# A minibinder against a 2'-5' RNA ligase family protein

The target was a 2'-5' RNA ligase family protein from Desulfuromonadia.

Target sequence: MSAPPPRFSVFLVPAADDGRWAEGVISELASRYDAPSFEPHVTVYGGPYAEDADLEPLRRVLTDVAAETGPITLHVAGLGVTEEYFRTLFVAFDEELCLRRLHEAVKGAVICDSGYELVPHLSLLYAEMPLAVKEMAARTVALDRREMRFDEVKIVAPDPVTGWSDAKRWQTLFRVRLGGKESKEV

Starting minibinder: MKYYRFSREAMERFVKENGLEILGSLPFKDEDGEDAVVYEARDKKGKIIIFLVNENEDKEEREVR

This is the structural model for those sequences.
Amino acid sequence: MSAPPPRFSVFLVPAADDGRWAEGVISELASRYDAPSFEPHVTVYGGPYAEDADLEPLRRVLTDVAAETGPITLHVAGLGVTEEYFRTLFVAFDEELCLRRLHEAVKGAVICDSGYELVPHLSLLYAEMPLAVKEMAARTVALDRREMRFDEVKIVAPDPVTGWSDAKRWQTLFRVRLGGKESKEV
Amino acid sequence: MKYYRFSREAMERFVKENGLEILGSLPFKDEDGEDAVVYEARDKKGKIIIFLVNENEDKEEREVR
């Protein structure tokens, strides 16, 4: 008998050149398939939280982690498609220890575990269309890199009215640049 | 986005009549397990049009949505 709790996600944001590449692909696919554009990201943790969730502990954890952690490198496993709207077409990554550690730190800072499972990916397209069309779209992507670097962490909330479906209305509640020594998983 | 279900002949006629440029294709199995091909085409204004063409369904001359 209460309003749904505020929802938010923790995003890992790609660094300059990798971000620009992802933005370009997202923009081109959005234009080609009449789909929304959105900012490139990897979701570190997400899902519903308890009502009246206080974000201050999360902000502190992210600040502390960012002071000790440099940019994160994720190794590309390939492109993926699924029938799910929010998993239409994406870059899949190997699960790196540095990303797992960030996920666990965020999970430890939230009051109520959402049950979010870390599946490292960066979406390139959100569209309601047949799987075969998504597969055809995937073939148009020139995935010319074996890794991507990420240098910023954000807390992002959906729009109160449109939710996550209108990506232009997502709101950044907090951001911090990864500034410690560079971490690289071998 | 609108997409059309055509026989091959209907798709080829539609493409010719409307001056479309085929950009690519991909074979797939449809919901019934039948062989099919998805085509991506572009019209003169740059708009993308998708055709789902069932290779075993050559009964339809033209379907337009």

All structures and binding effects described here were computed, and none was measured.

## The N-terminus and the second strand

The first design put tyrosine in place of the binder's Met1, and predicted affinity was essentially unchanged. Met1 had rested against target Tyr33, whereas the tyrosine variant could not be placed reliably on the target. The starting sequence remained the incumbent, the best design so far.

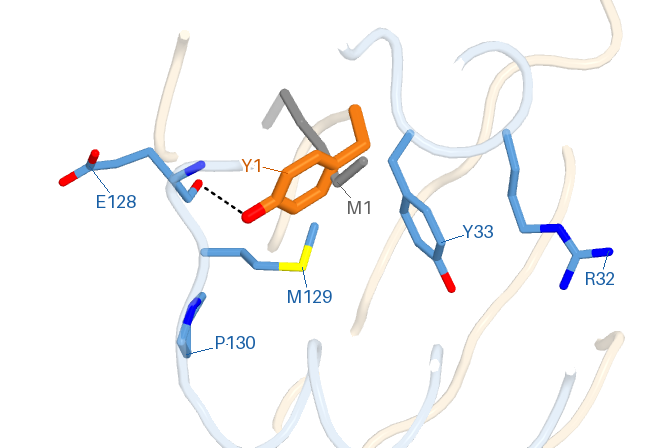
Tyrosine in place of Met1 near target Tyr33 and Pro130, with the old side chain gray, the new one orange and target residues blue. The close-ups each come from a single predicted structure, whose polar contacts are dashed; the text follows the consensus of the predictions, so the two can differ.

Glutamine in place of Gly24, on the binder's second strand, gave higher predicted affinity. Glycine, lacking a side chain, had only grazed target Met136, while glutamine packed against it. Its methylene groups probably covered nonpolar surface that glycine left open. This design became the incumbent.

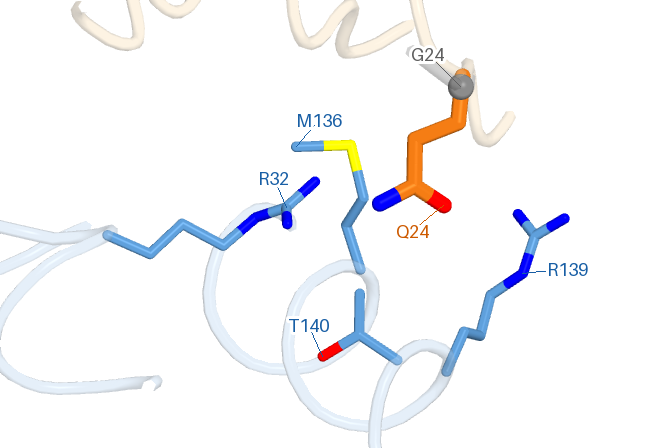
Glutamine in place of Gly24, with target Met136, Arg139 and Thr140.

Tyrosine in place of Met1 was tried again, now alongside Gln24, and predicted affinity was lower. Once more the model gave no dependable pose. A flexible methionine may fit against target Tyr33 more easily than a rigid ring, although the same mutation had been neutral before. Met1 stayed.

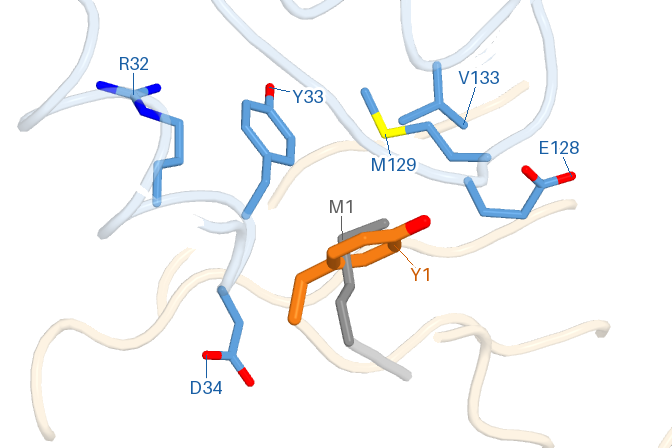
Tyrosine in place of Met1, with target Tyr33, Asp34 and Met129.

With glutamate in place of the binder's Phe28, predicted affinity was far lower. The phenyl ring had lain against target Ala132, and the variant's binding position was uncertain. An alanine methyl group offers a carboxylate nothing to compensate for lost water, a plausible reason for the drop. The mutation was discarded.

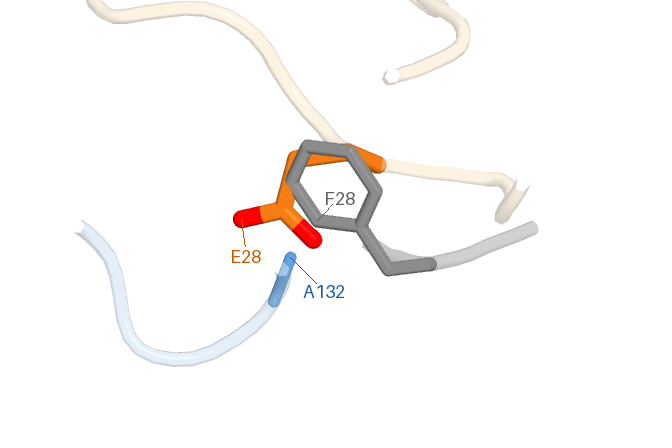
Glutamate in place of Phe28, beside target Ala132.

## A loop and the central strands

Threonine in place of Ser7 left predicted affinity about the same. Neither side chain made steady contact with the target from this binder loop, so the extra methyl group had no apparent partner. Serine was retained.

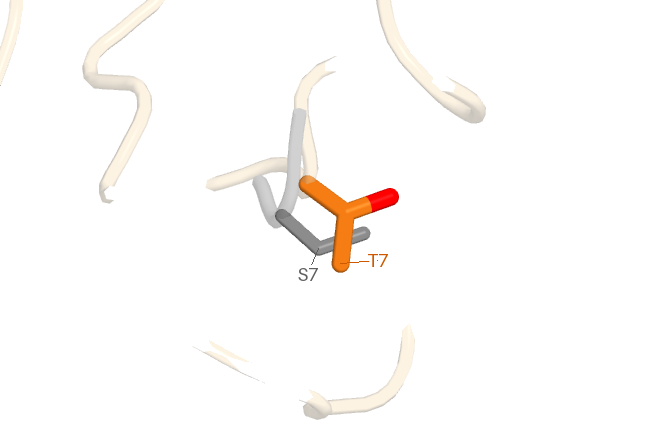
Threonine in place of Ser7, with no target residue close enough to draw.

The next design combined tyrosine in place of Val38 with isoleucine in place of Glu40, both on the binder's third strand, and its predicted affinity was much lower. Val38 had packed against target Ala132 and Met136. Glu40 had formed a salt bridge with target Arg32, hydrogen-bonded to Tyr33 and leaned on Met136. No reliable pose emerged for the double mutant. Isoleucine can supply neither polar interaction, but its effect could not be separated from the tyrosine's. Neither mutation was kept.

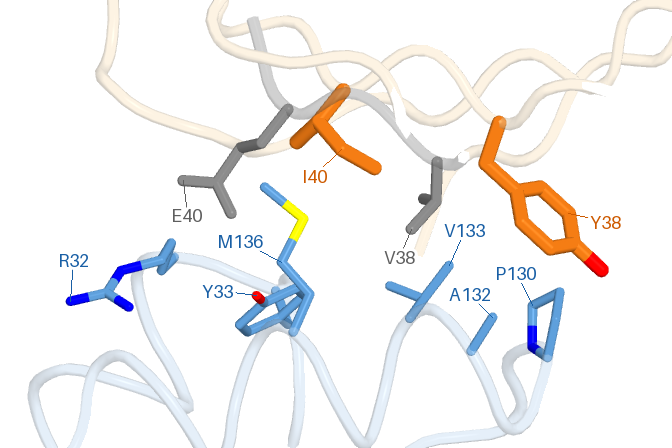
Tyrosine in place of Val38 and isoleucine in place of Glu40, with target Arg32, Tyr33, Ala132 and Met136.

Predicted affinity held steady with tyrosine in place of Phe28. The new ring packed against target Ala132 as the old one had. Set beside the glutamate result, this suggested that the site tolerated a polar hydroxyl provided the aromatic surface remained. The incumbent kept phenylalanine.

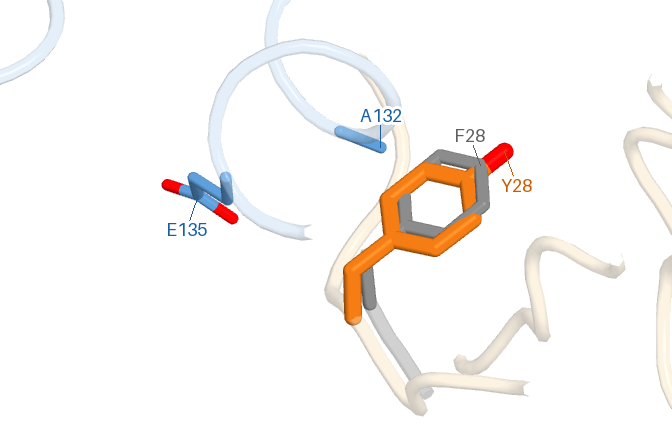
Tyrosine in place of Phe28, with target Ala132 and Glu135.

Asparagine in place of the binder's Tyr39 sent predicted affinity sharply lower. Tyr39 had only brushed target Met136, and the variant had no trustworthy pose. So slight a contact did not explain the loss. Neighboring side chains on a strand point to opposite faces, so Tyr39 may have supported the binder's own fold, a role poorly suited to small, polar asparagine. Tyrosine stayed.

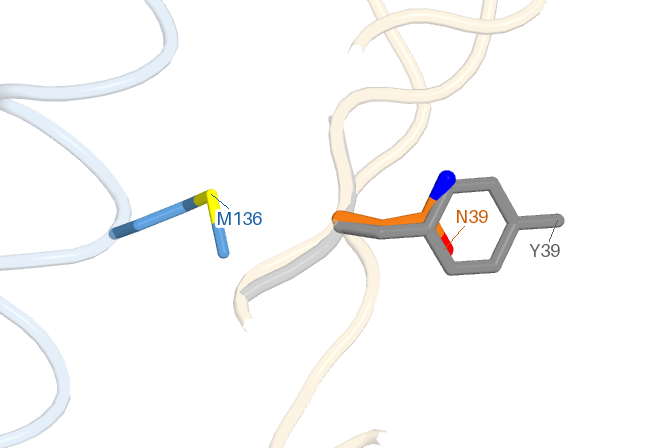
Asparagine in place of Tyr39, near target Met136.

## The fourth strand

Tryptophan in place of Ile50 yielded lower predicted affinity. The binder's isoleucine had met target Val133 in a compact aliphatic contact, while the tryptophan variant could not be positioned with confidence. The indole may have been too bulky for the space, and it was not carried forward.

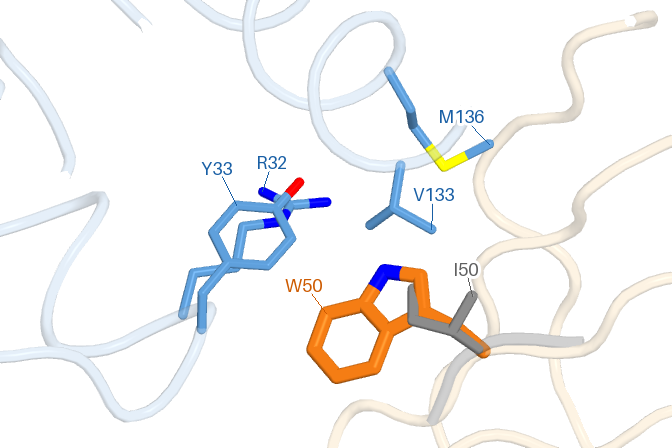
Tryptophan in place of Ile50, with target Tyr33, Val133 and Met136.

Serine in place of Asn54, further along the same strand, made no appreciable difference to predicted affinity. Neither small polar residue engaged the target consistently, and the incumbent stood.

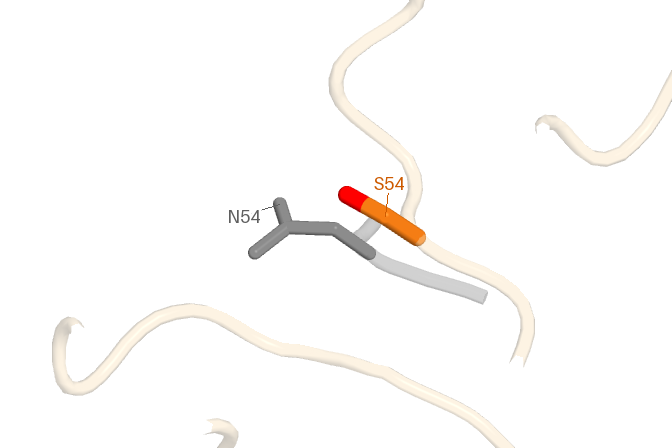
Serine in place of Asn54, with no target residue within drawing range.

## Around target Tyr33, Pro130 and Met136

Pairing tyrosine in place of Met1 with alanine in place of Val38 produced lower predicted affinity. In the incumbent, Met1 touched target Tyr33 and Val38 touched Ala132 and Met136; the variant's pose was unresolved. Tyr1 alone had already been unfavorable in this background, so the loss could not be pinned on the alanine. The pair was set aside.

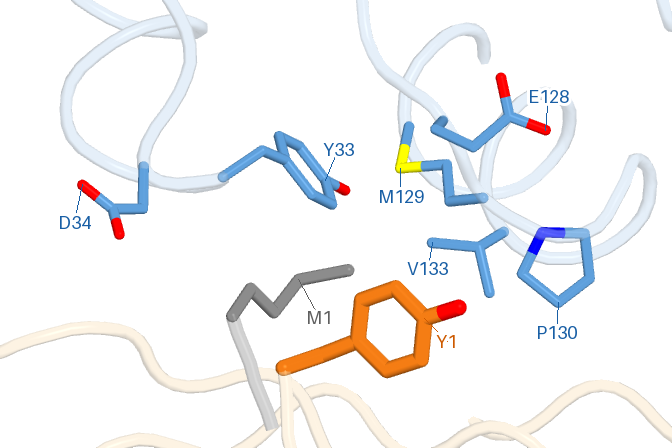
Tyrosine in place of Met1, with target Tyr33, Asp34 and Pro130.

When tryptophan stood in place of the binder's Gln24, predicted affinity was far lower. Glutamine had packed against target Met136, but no convincing arrangement was found with tryptophan. Since glutamine had also outperformed glycine, the position seemed to reward a slender, flexible side chain while resisting a broad, rigid one. Gln24 remained.

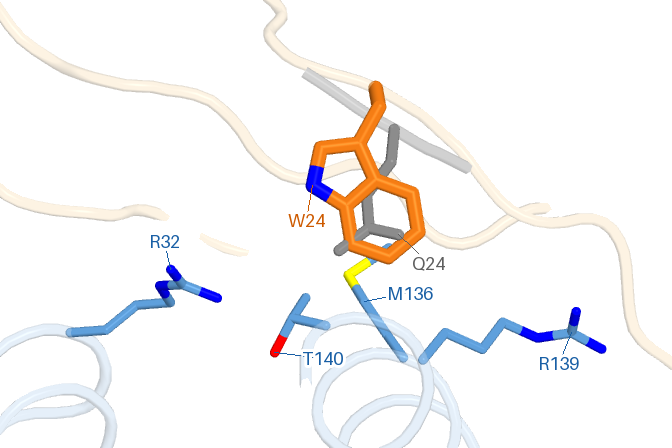
Tryptophan in place of Gln24, with target Arg32, Met136 and Arg139.

Phenylalanine in place of Val38 gave much the same predicted affinity. The ring kept valine's contacts with target Ala132 and Met136 and also reached Pro130 and Val133. Elsewhere, binder Met1 gained a backbone-to-backbone hydrogen bond with target Glu128, and binder Leu26 gained contact with target Ala132 while losing Arg139. An aromatic ring could thus be accommodated, but the wider contact brought no computed benefit, and the incumbent was unchanged.

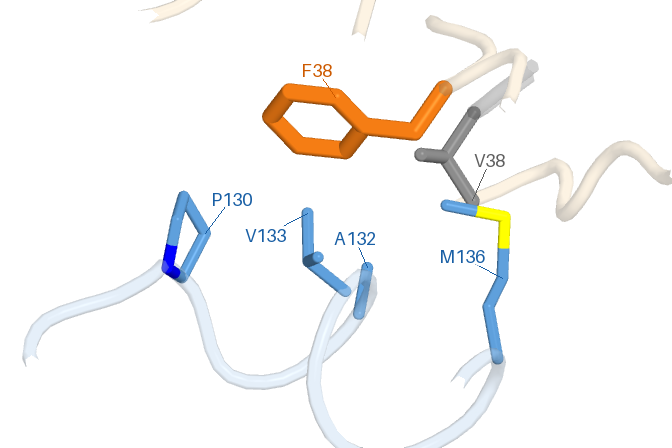
Phenylalanine in place of Val38, with target Pro130, Ala132, Val133 and Met136.

Asparagine in place of Asp30, together with alanine in place of Val38, made predicted affinity higher. Binder residue 30, on the second strand, had no steady target contact in either form. Ala38 kept the contact with target Met136 but gave up Ala132, and binder Glu40 now packed against target Tyr33 as well. The smaller side chain may have let the sheet settle differently, or removing a negative charge may have helped; neither mutation was tested alone. Both entered the new incumbent.

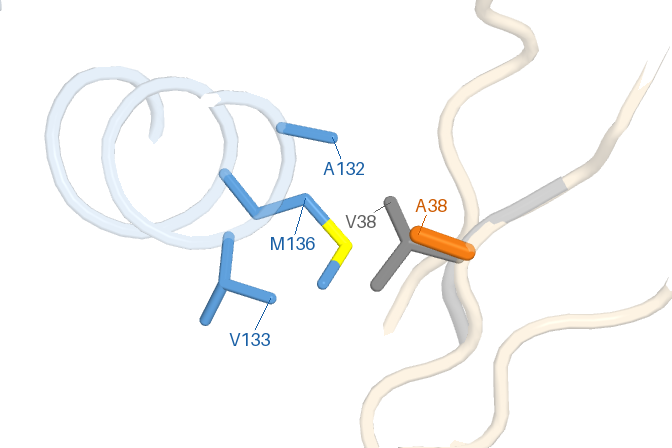
Alanine in place of Val38, with target Ala132, Val133 and Met136.

Methionine in place of Tyr3, on the binder's first strand, led to far higher predicted affinity. Both residues packed against target Pro130, so the contacts alone did not account for the gain. A flexible thioether chain may have followed the proline ring more closely than tyrosine could. This design became the incumbent.

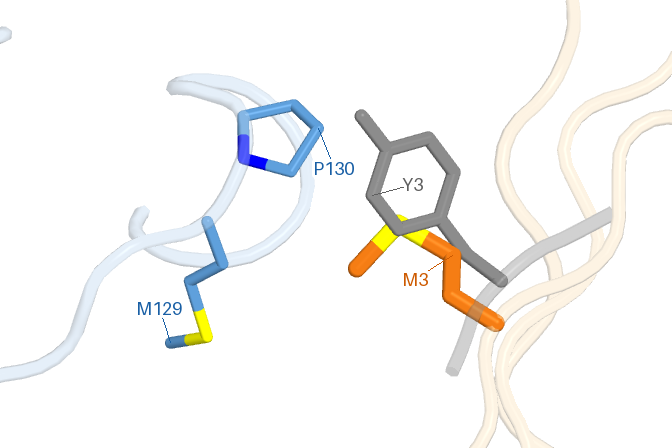
Methionine in place of Tyr3, with target Met129 and Pro130.

Alanine in place of Pro27 left predicted affinity roughly level. Although it lay between the binder's contact residues Leu26 and Phe28, position 27 had no lasting contact with the target in either form. Proline was retained.

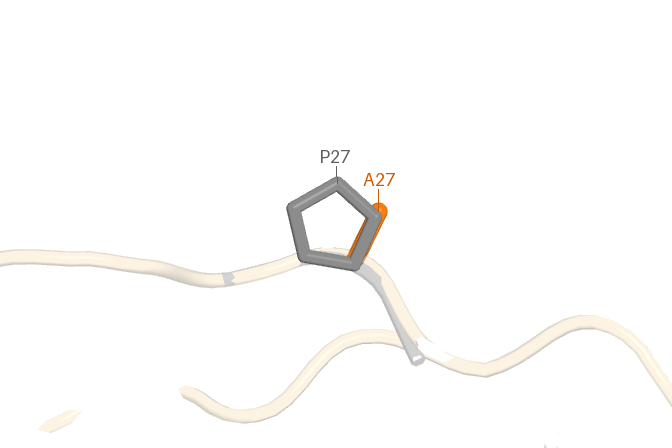
Alanine in place of Pro27, with no target residue near enough to show.

## The interface as a whole

The best design carried Met3, Gln24, Asn30 and Ala38. Its predicted affinity was far higher than that of the starting sequence, and its interface was modelled with confidence.

Final sequence: MKMYRFSREAMERFVKENGLEILQSLPFKNEDGEDAVAYEARDKKGKIIIFLVNENEDKEEREVR

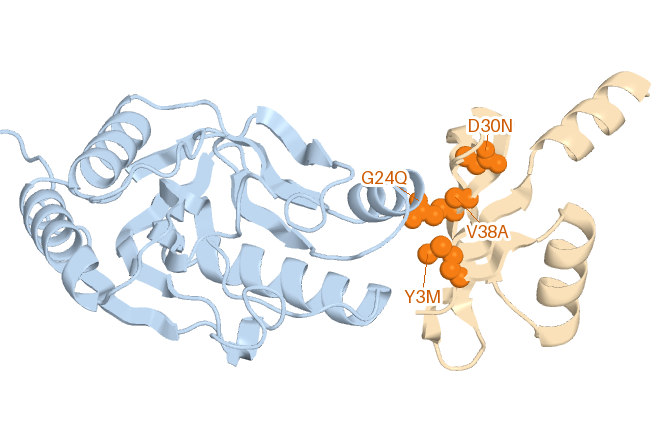
The whole final complex, with the target pale blue, the binder pale orange and side chains that differ from the start as orange spheres.

The predictions favored a binder that covered the target's nonpolar helical surface around Met136 with moderately sized side chains. Binder Gln24, Leu26, Ala38 and Glu40 all packed against that methionine. Gln24 also hydrogen-bonded to its backbone, and binder Ser25 made a backbone hydrogen bond with target Arg139. Around this center, the preferred choices were an aromatic ring at binder position 28 against target Ala132, isoleucine at 50 against Val133, and methionines at 3 and 1 against Pro130 and Tyr33. Position 38 accepted nonpolar side chains from alanine to phenylalanine, with no predicted reward for bulk.

On the polar side, binder Glu40 paired with target Arg32 and Tyr33, and binder Ile48 lay against Arg32. The modelled contacts argued for keeping that carboxylate, although it was never replaced on its own. The predictions disfavored tryptophan at binder positions 24 and 50, glutamate at 28, asparagine at 39 and, once Gln24 was present, tyrosine at 1, while small changes at 7, 27 and 54 offered no advantage.